# Recognition of an EcoP15I C-terminal domain by a helical minibinder

A tyrosine at the end of a target helix was the landmark of this site, offering a ring to pack against and a hydroxyl for hydrogen bonding. It belonged to a Type III R-M EcoP15I C-terminal domain-containing protein from Pseudomonadota.

Target sequence: MPLNDELSEEQLQTLLTTWTLYDGAALTTPVEPVRLGDYTAYLCEKRLYLMNAGFTSADLLAFIRKLDDDADFNPNRVIVFGSNMASAMQHELDQAVRGYTNKKEIELNVVIRV

Starting binder, 84 residues: SFLDKGDFTVEQLVKLAEGNAQVFKIIDDQMVIAYKGVEKGSKKAKERFDFLKGIMLALIPIQQKLLKAYKKKAAEDAAKKAQQ

A model of the two together, with the target as the first chain:
């Protein structure tokens, strides 16, 4: 089983910080919360981290709309804590991102971590 | 722990946290591979996944201590600099 039900909020934030470090950020690099519908994601440089449980199709639509509507929102990678996202939602996210990037001819990919 | 006794600099604490993060990366990459076998019902993959999960769970409190020590030392250094 994935780790999702065994981590406290503090442990999840520790994992987020750890992931930013091995993705090449410094400890001083800002990590900013981003609202996608009713869901809180975290943005560090061009990497968008989906750490929290509860990501829905409505939040995915909000993410795609934000890519279109906010010129300053230009992530090149979506990193998912797979333990907090059901496989069906992971697939839906991957398909939506692939469709968006093909249509817009941009670089954006999805990485699943456990 | 050695963190409680030492006069680690902020730079040293950063290096330790970064090093531990690389260990996390190695474990995470292997857990992803093992989990694919778990989804297919492999008993060996399940045993390997559970072993790696145990290591990951043990590393989290170590990283928490490193990050707490970093934050404390950074705040102390900032306070001293503000007095200058």
């Amino acid at each position: 089983m994935p780790l999702n039900d065994e981590l406290s909020e503090e442990q999840l934030q520790t994992l987020l910080t750890t992931w930013t470090l091995y993705d090449g950020a410094a400890l001083t690099t800002p990590v900013e919360p981003v609202r996608l519908g009713d869901y809180t994601a975290y943005l560090c440089e061009k990497r968008l981290y989906l750490m929290n449980a509860g990501f829905t199709s409505a939040d995915l639509l909000a993410f795609i709309r934000k890519l279109d509507d906010d010129a300053d929102f230009n992530p090149n990678r979506v990193i998912v804590f797979g333990s907090n996202m059901a496989s069906a939602m992971q697939h839906e996210l991957d398909q939506a991102v692939r469709g968006y990037t093909n249509k817009k001819e941009i670089e954006l990919n999805v990485v699943i971590r456990v | 722990s050695f963190l409680d006794k030492g006069d680690f600099t902020v730079e040293q604490l950063v290096k330790l946290a970064e090093g531990n993060a690389q260990v996390f990366k190695i474990i995470d990459d292997q857990m992803v591979i093992a989990y694919k076998g778990v989804e297919k019902g492999s008993k060996k993959a399940k045993e390997r996944f559970d072993f790696l999960k145990g290591i990951m769970l043990a590393l989290i409190p170590i990283q928490q201590k490193l990050l707490k020590a970093y934050k404390k030392k950074a705040a102390e250094d900032a306070a001293k600099k503000a007095q200058q």

The binder's first helix lay against that tyrosine, Y22, while its second ran past the target's E10, T14 and T18. At each step a script made one change to the baseline, the best design up to that point. All structures were computed, and every verdict on binding was a prediction drawn from the modelled interface, with nothing measured.

## The two binder helices

The first step, Y35F in helix 1, seemed to leave predicted affinity intact. Neither the tyrosine nor the phenylalanine made a lasting contact with the target, so removing the hydroxyl apparently cost nothing in this setting. The starting design remained the baseline.

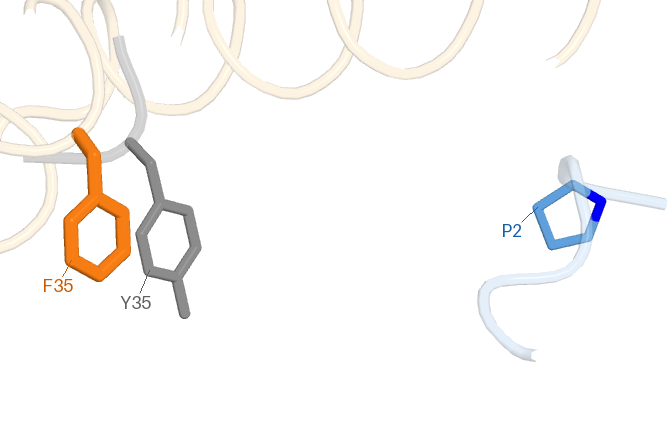
Y35F near target P2, with the old side chain in gray, the new one in orange and the target in blue. Each close-up shows one of several predicted models, with close polar atoms joined by dashes; the text follows the consensus of the predictions, so the two can differ.

As long as I60L was included, the binder was predicted to outbind the baseline. Isoleucine at this helix 2 position had rested against target Q11; leucine kept that contact and also reached T14. The two side chains are equal in size, but leucine branches farther from the backbone, which probably fitted the target helix better. I60L was carried forward.

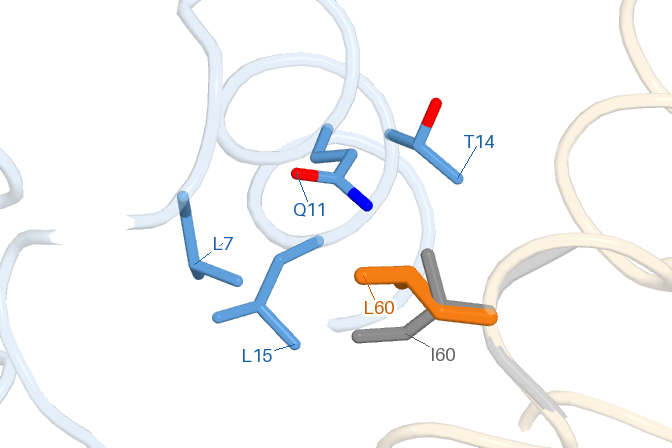
I60L among target L7, Q11, T14 and L15.

After Q22V, the modelled binder held the target about as tightly as the baseline did. Both side chains at this helix 1 position only grazed target Y22. Elsewhere, binder A21 gained packing against Y22 as binder F24 lost it, and binder Q63 settled against target T18. These shifts may have balanced out, and the change was not kept.

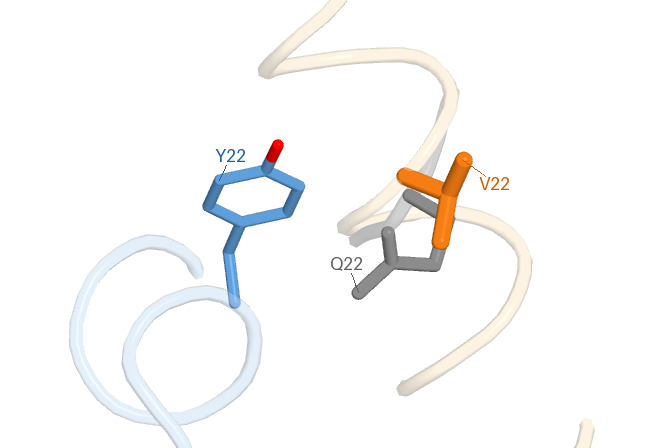
The binder change Q22V beside target Y22.

M31A, farther along helix 1, appeared to make little difference to computed affinity. Methionine had packed against V114, the last residue of the target chain, whereas alanine scarcely reached it. That packing therefore seemed to contribute little. The baseline retained methionine.

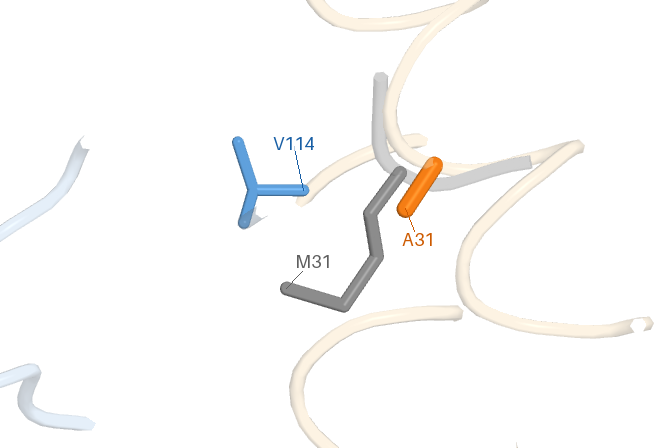
M31A beside target V114.

With A17G in helix 1, the binder was expected to fall far short of the baseline. Alanine had brushed target L21 and L27, and glycine brushed only L21. Binder F24 also lost its packing against target Y22, as did binder L67 against target L27. Because glycine makes a helix more flexible, the change may have unsettled the support for those larger contacts. It was discarded.

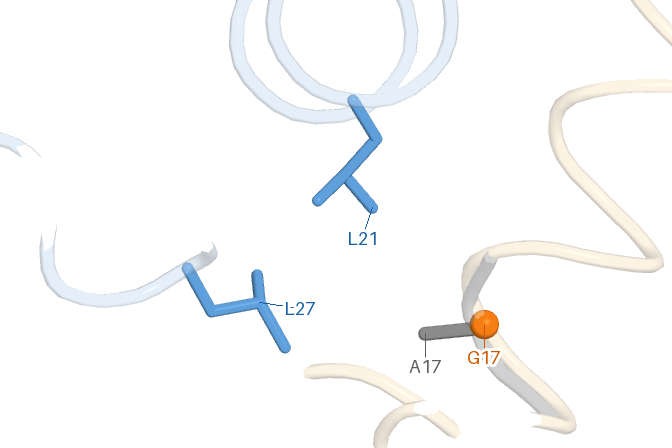
A17G with target L21 and L27.

After Q64M in helix 2, the predicted grip on the target was about the same as the baseline's. Methionine lay against target E10 and T14 just as glutamine had, suggesting that the polar amide was dispensable. Glutamine stayed.

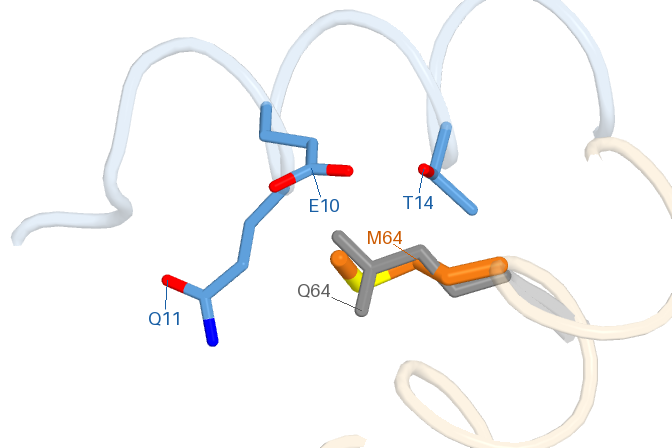
Q64M alongside target E10, Q11 and T14.

## Where the target's chain ends meet

F49L in helix 2 seemed to preserve predicted affinity. In the baseline, the phenylalanine touched target P2 and V114, spanning both ends of the chain. Leucine found no regular partner, and binder D28 lost a hydrogen bond to the V114 backbone. The contacts did not explain why these losses were tolerated. The change was not adopted.

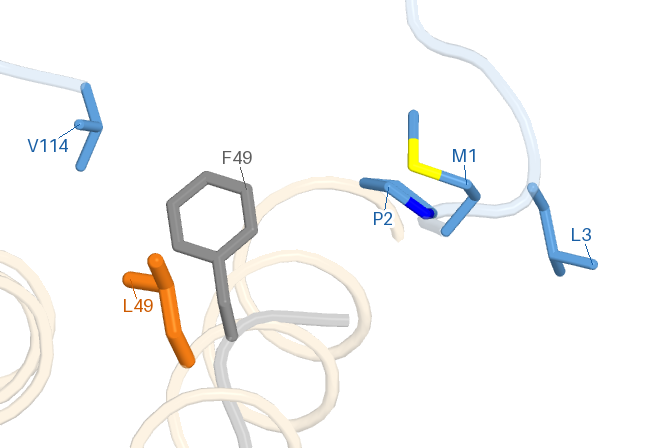
F49L with target M1, P2, L3 and V114.

As long as M31I was present, the binder was predicted to track the baseline closely. Isoleucine took over methionine's packing against target V114, although the bond from binder D28 to that residue's backbone again disappeared. Taken with the alanine result, this suggested that position 31 was undemanding about size and shape. The baseline was unchanged.

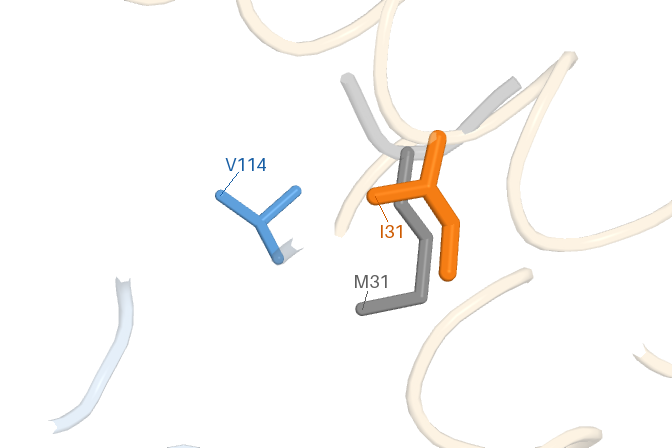
M31I beside target V114.

## Along the face of the target helix

After F24I in helix 1, the modelled binder held on far more loosely than the baseline. The phenyl ring had spread across target L15, T18 and Y22, but isoleucine reached only T18, and binder L60 lost its packing against target T14. A short, branched side chain apparently could not cover the surface that a flat ring did. Phenylalanine was retained.

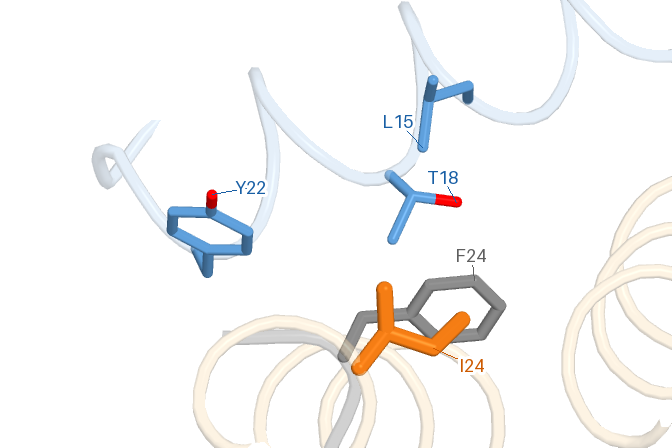
F24I facing target L15, T18 and Y22.

L60T seemed to diminish predicted affinity sharply. Where leucine had pressed against target Q11 and T14, threonine made only glancing contact with M1 and T14. Smaller and more polar, it probably left much of the space between binder helix 2 and the target unfilled. Leucine stayed.

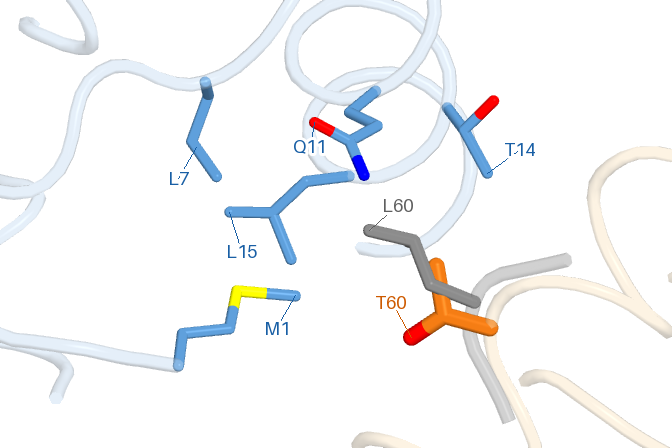
L60T among target M1, L7, Q11, T14 and L15.

With L57E, about one turn earlier in helix 2, the binder was expected to underperform the baseline. Leucine had made a nonpolar contact with target L3, and glutamate formed nothing lasting in its place. A carboxylate favors water over a leucine side chain, which plausibly accounted for the loss. The change was dropped.

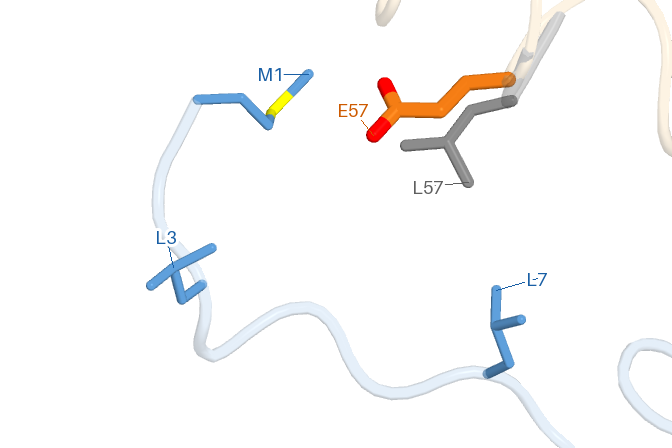
L57E near target M1, L3 and L7.

After Q64S, the computed hold on the target was about as tight as the baseline's. Serine gave up glutamine's packing against target E10 and T14 but formed a hydrogen bond to E10. Since methionine had also been tolerated, either kind of contact may have sufficed here, or neither mattered much. Serine was not carried forward.

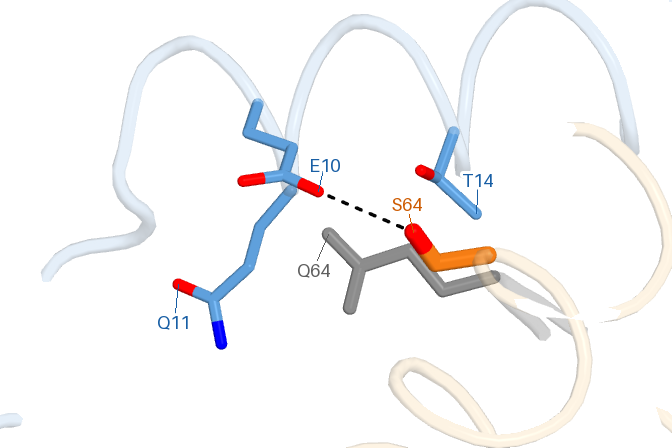
Q64S alongside target E10, Q11 and T14.

L60Y appeared to reduce modelled affinity greatly. Tyrosine packed against target L7 and L15 instead of leucine's partners, Q11 and T14. The ring may have been too bulky to sit where leucine did, and its new contacts did not compensate. Alongside isoleucine and threonine, it pointed to a position sensitive to both size and shape. The baseline kept leucine.

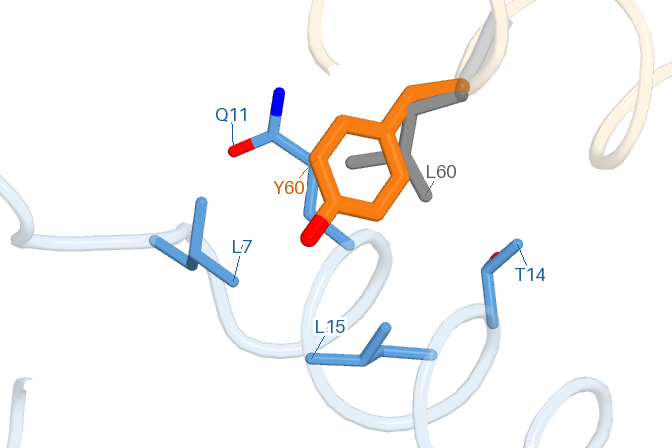
L60Y among target L7, Q11, T14 and L15.

## From the target's C-terminus to Y22 and L27

As long as M56K was included in helix 2, the binder was predicted to outbind the baseline. Methionine had lacked a consistent partner, whereas lysine donated a hydrogen bond to the backbone of target V114. Meanwhile binder D28 gave up its own bond to that backbone and its contact with target R113, and bonded to target W19. Lysine's long, positively charged side chain suits the exposed oxygens of a chain end, though the gain could also have come from the rearrangement of D28. M56K joined I60L in the baseline.

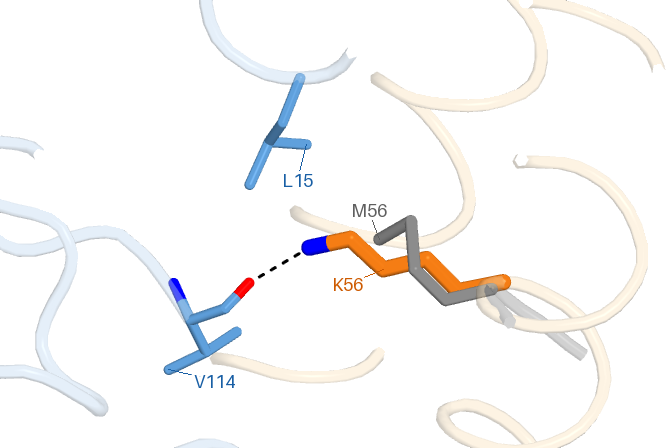
M56K with target L15 and V114.

After F24R, the predicted grip was far looser than that of the updated baseline. Phenylalanine there lay against target T18 and Y22; arginine skimmed L15, T18, W19, Y22 and V114 without settling on any. Binder A21 gained contact with target T18, but binder D28 lost its bond to target W19 and binder M31 its packing against target V114. A flexible, charged group was probably a poor match for this largely nonpolar patch. The change was rejected.

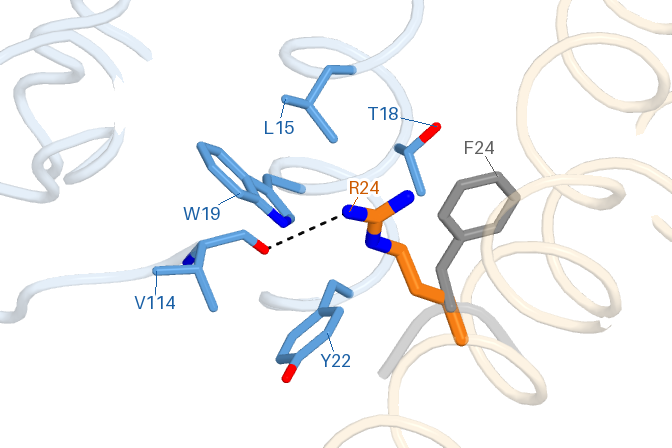
F24R amid target L15, T18, W19, Y22 and V114.

F24Y seemed to weaken predicted affinity severely. Tyrosine packed against target T18 and Y22 just as phenylalanine did, so the contacts did not explain the result. One possibility was that the added hydroxyl lacked room or a bonding partner. Phenylalanine again remained.

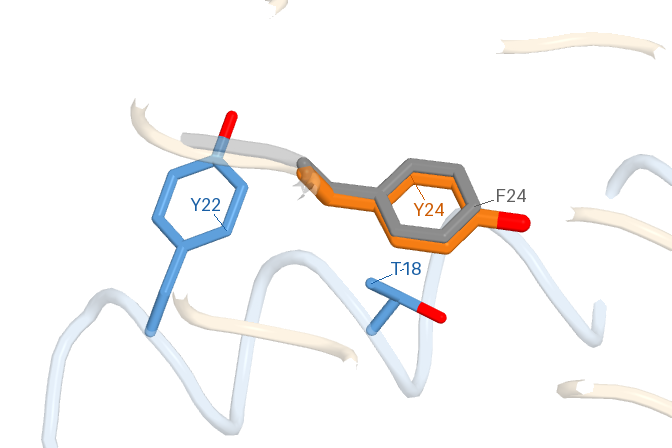
F24Y facing target T18 and Y22.

With A17L in place, the binder was expected to keep pace with the baseline. Leucine turned alanine's light touch on target L21 and L27 into firm packing against L27, and binder L60 gained contact with target L7. Position 17 thus appeared to have room for a larger side chain, although the added contacts brought no clear benefit. Alanine was kept.

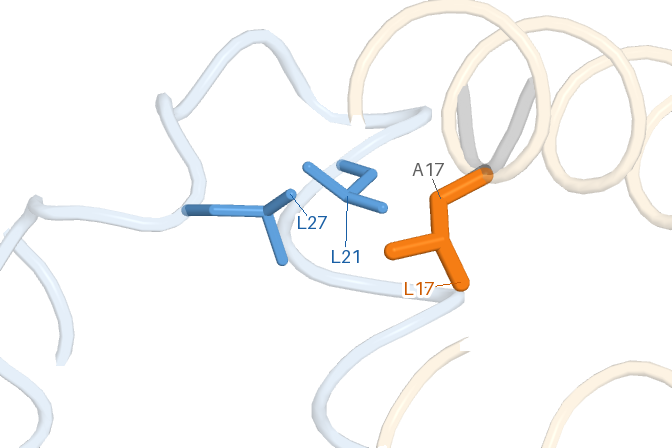
A17L with target L21 and L27.

## The assembled interface

The best design carried I60L+M56K. It was predicted to bind far better than the starting design, and its interface was modelled with confidence.

Final binder: SFLDKGDFTVEQLVKLAEGNAQVFKIIDDQMVIAYKGVEKGSKKAKERFDFLKGIKLALLPIQQKLLKAYKKKAAEDAAKKAQQ

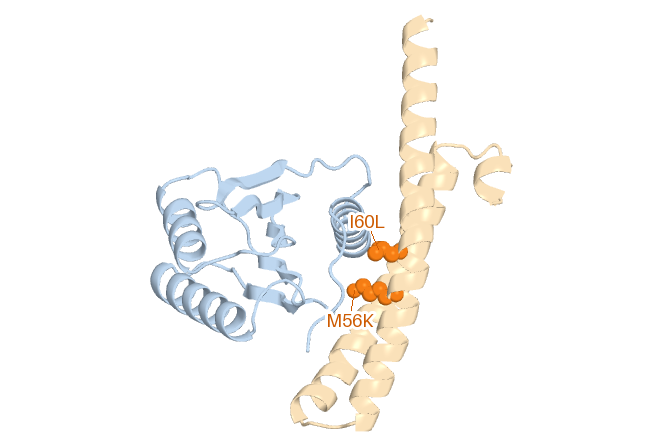
The final complex, with the target in pale blue, the binder in pale orange and the side chains of I60L+M56K as orange spheres.

The predictions favored closely fitted nonpolar side chains against the target helix: phenylalanine at binder position 24, over target T18 and Y22, and leucine at position 60, against target Q11 and T14. They also favored lysine at position 56, bonded to the backbone of target V114, with binder D28 bonded to target W19 and Y22. Leucine was preferred to glutamate at position 57, and position 17 accepted either alanine or leucine, both good helix formers.

Other contacts in the final model were never tested directly. Binder A21 and K25 lay against target Y22, and binder V14, L67 and Y70 gathered around target L27. Binder Q63 formed a hydrogen bond to target T18, and binder K68 a salt bridge to target E10. Binder positions 22, 31, 35, 49 and 64 tolerated the changes tried, although Y35 engaged target M1 in the final model and was not retested there.

The predictions weighed most heavily against isoleucine, arginine or even tyrosine at binder position 24, threonine or tyrosine at 60, and glycine at 17. They favored preserving the fit at those positions while supplying a hydrogen bond donor to the end of the target chain.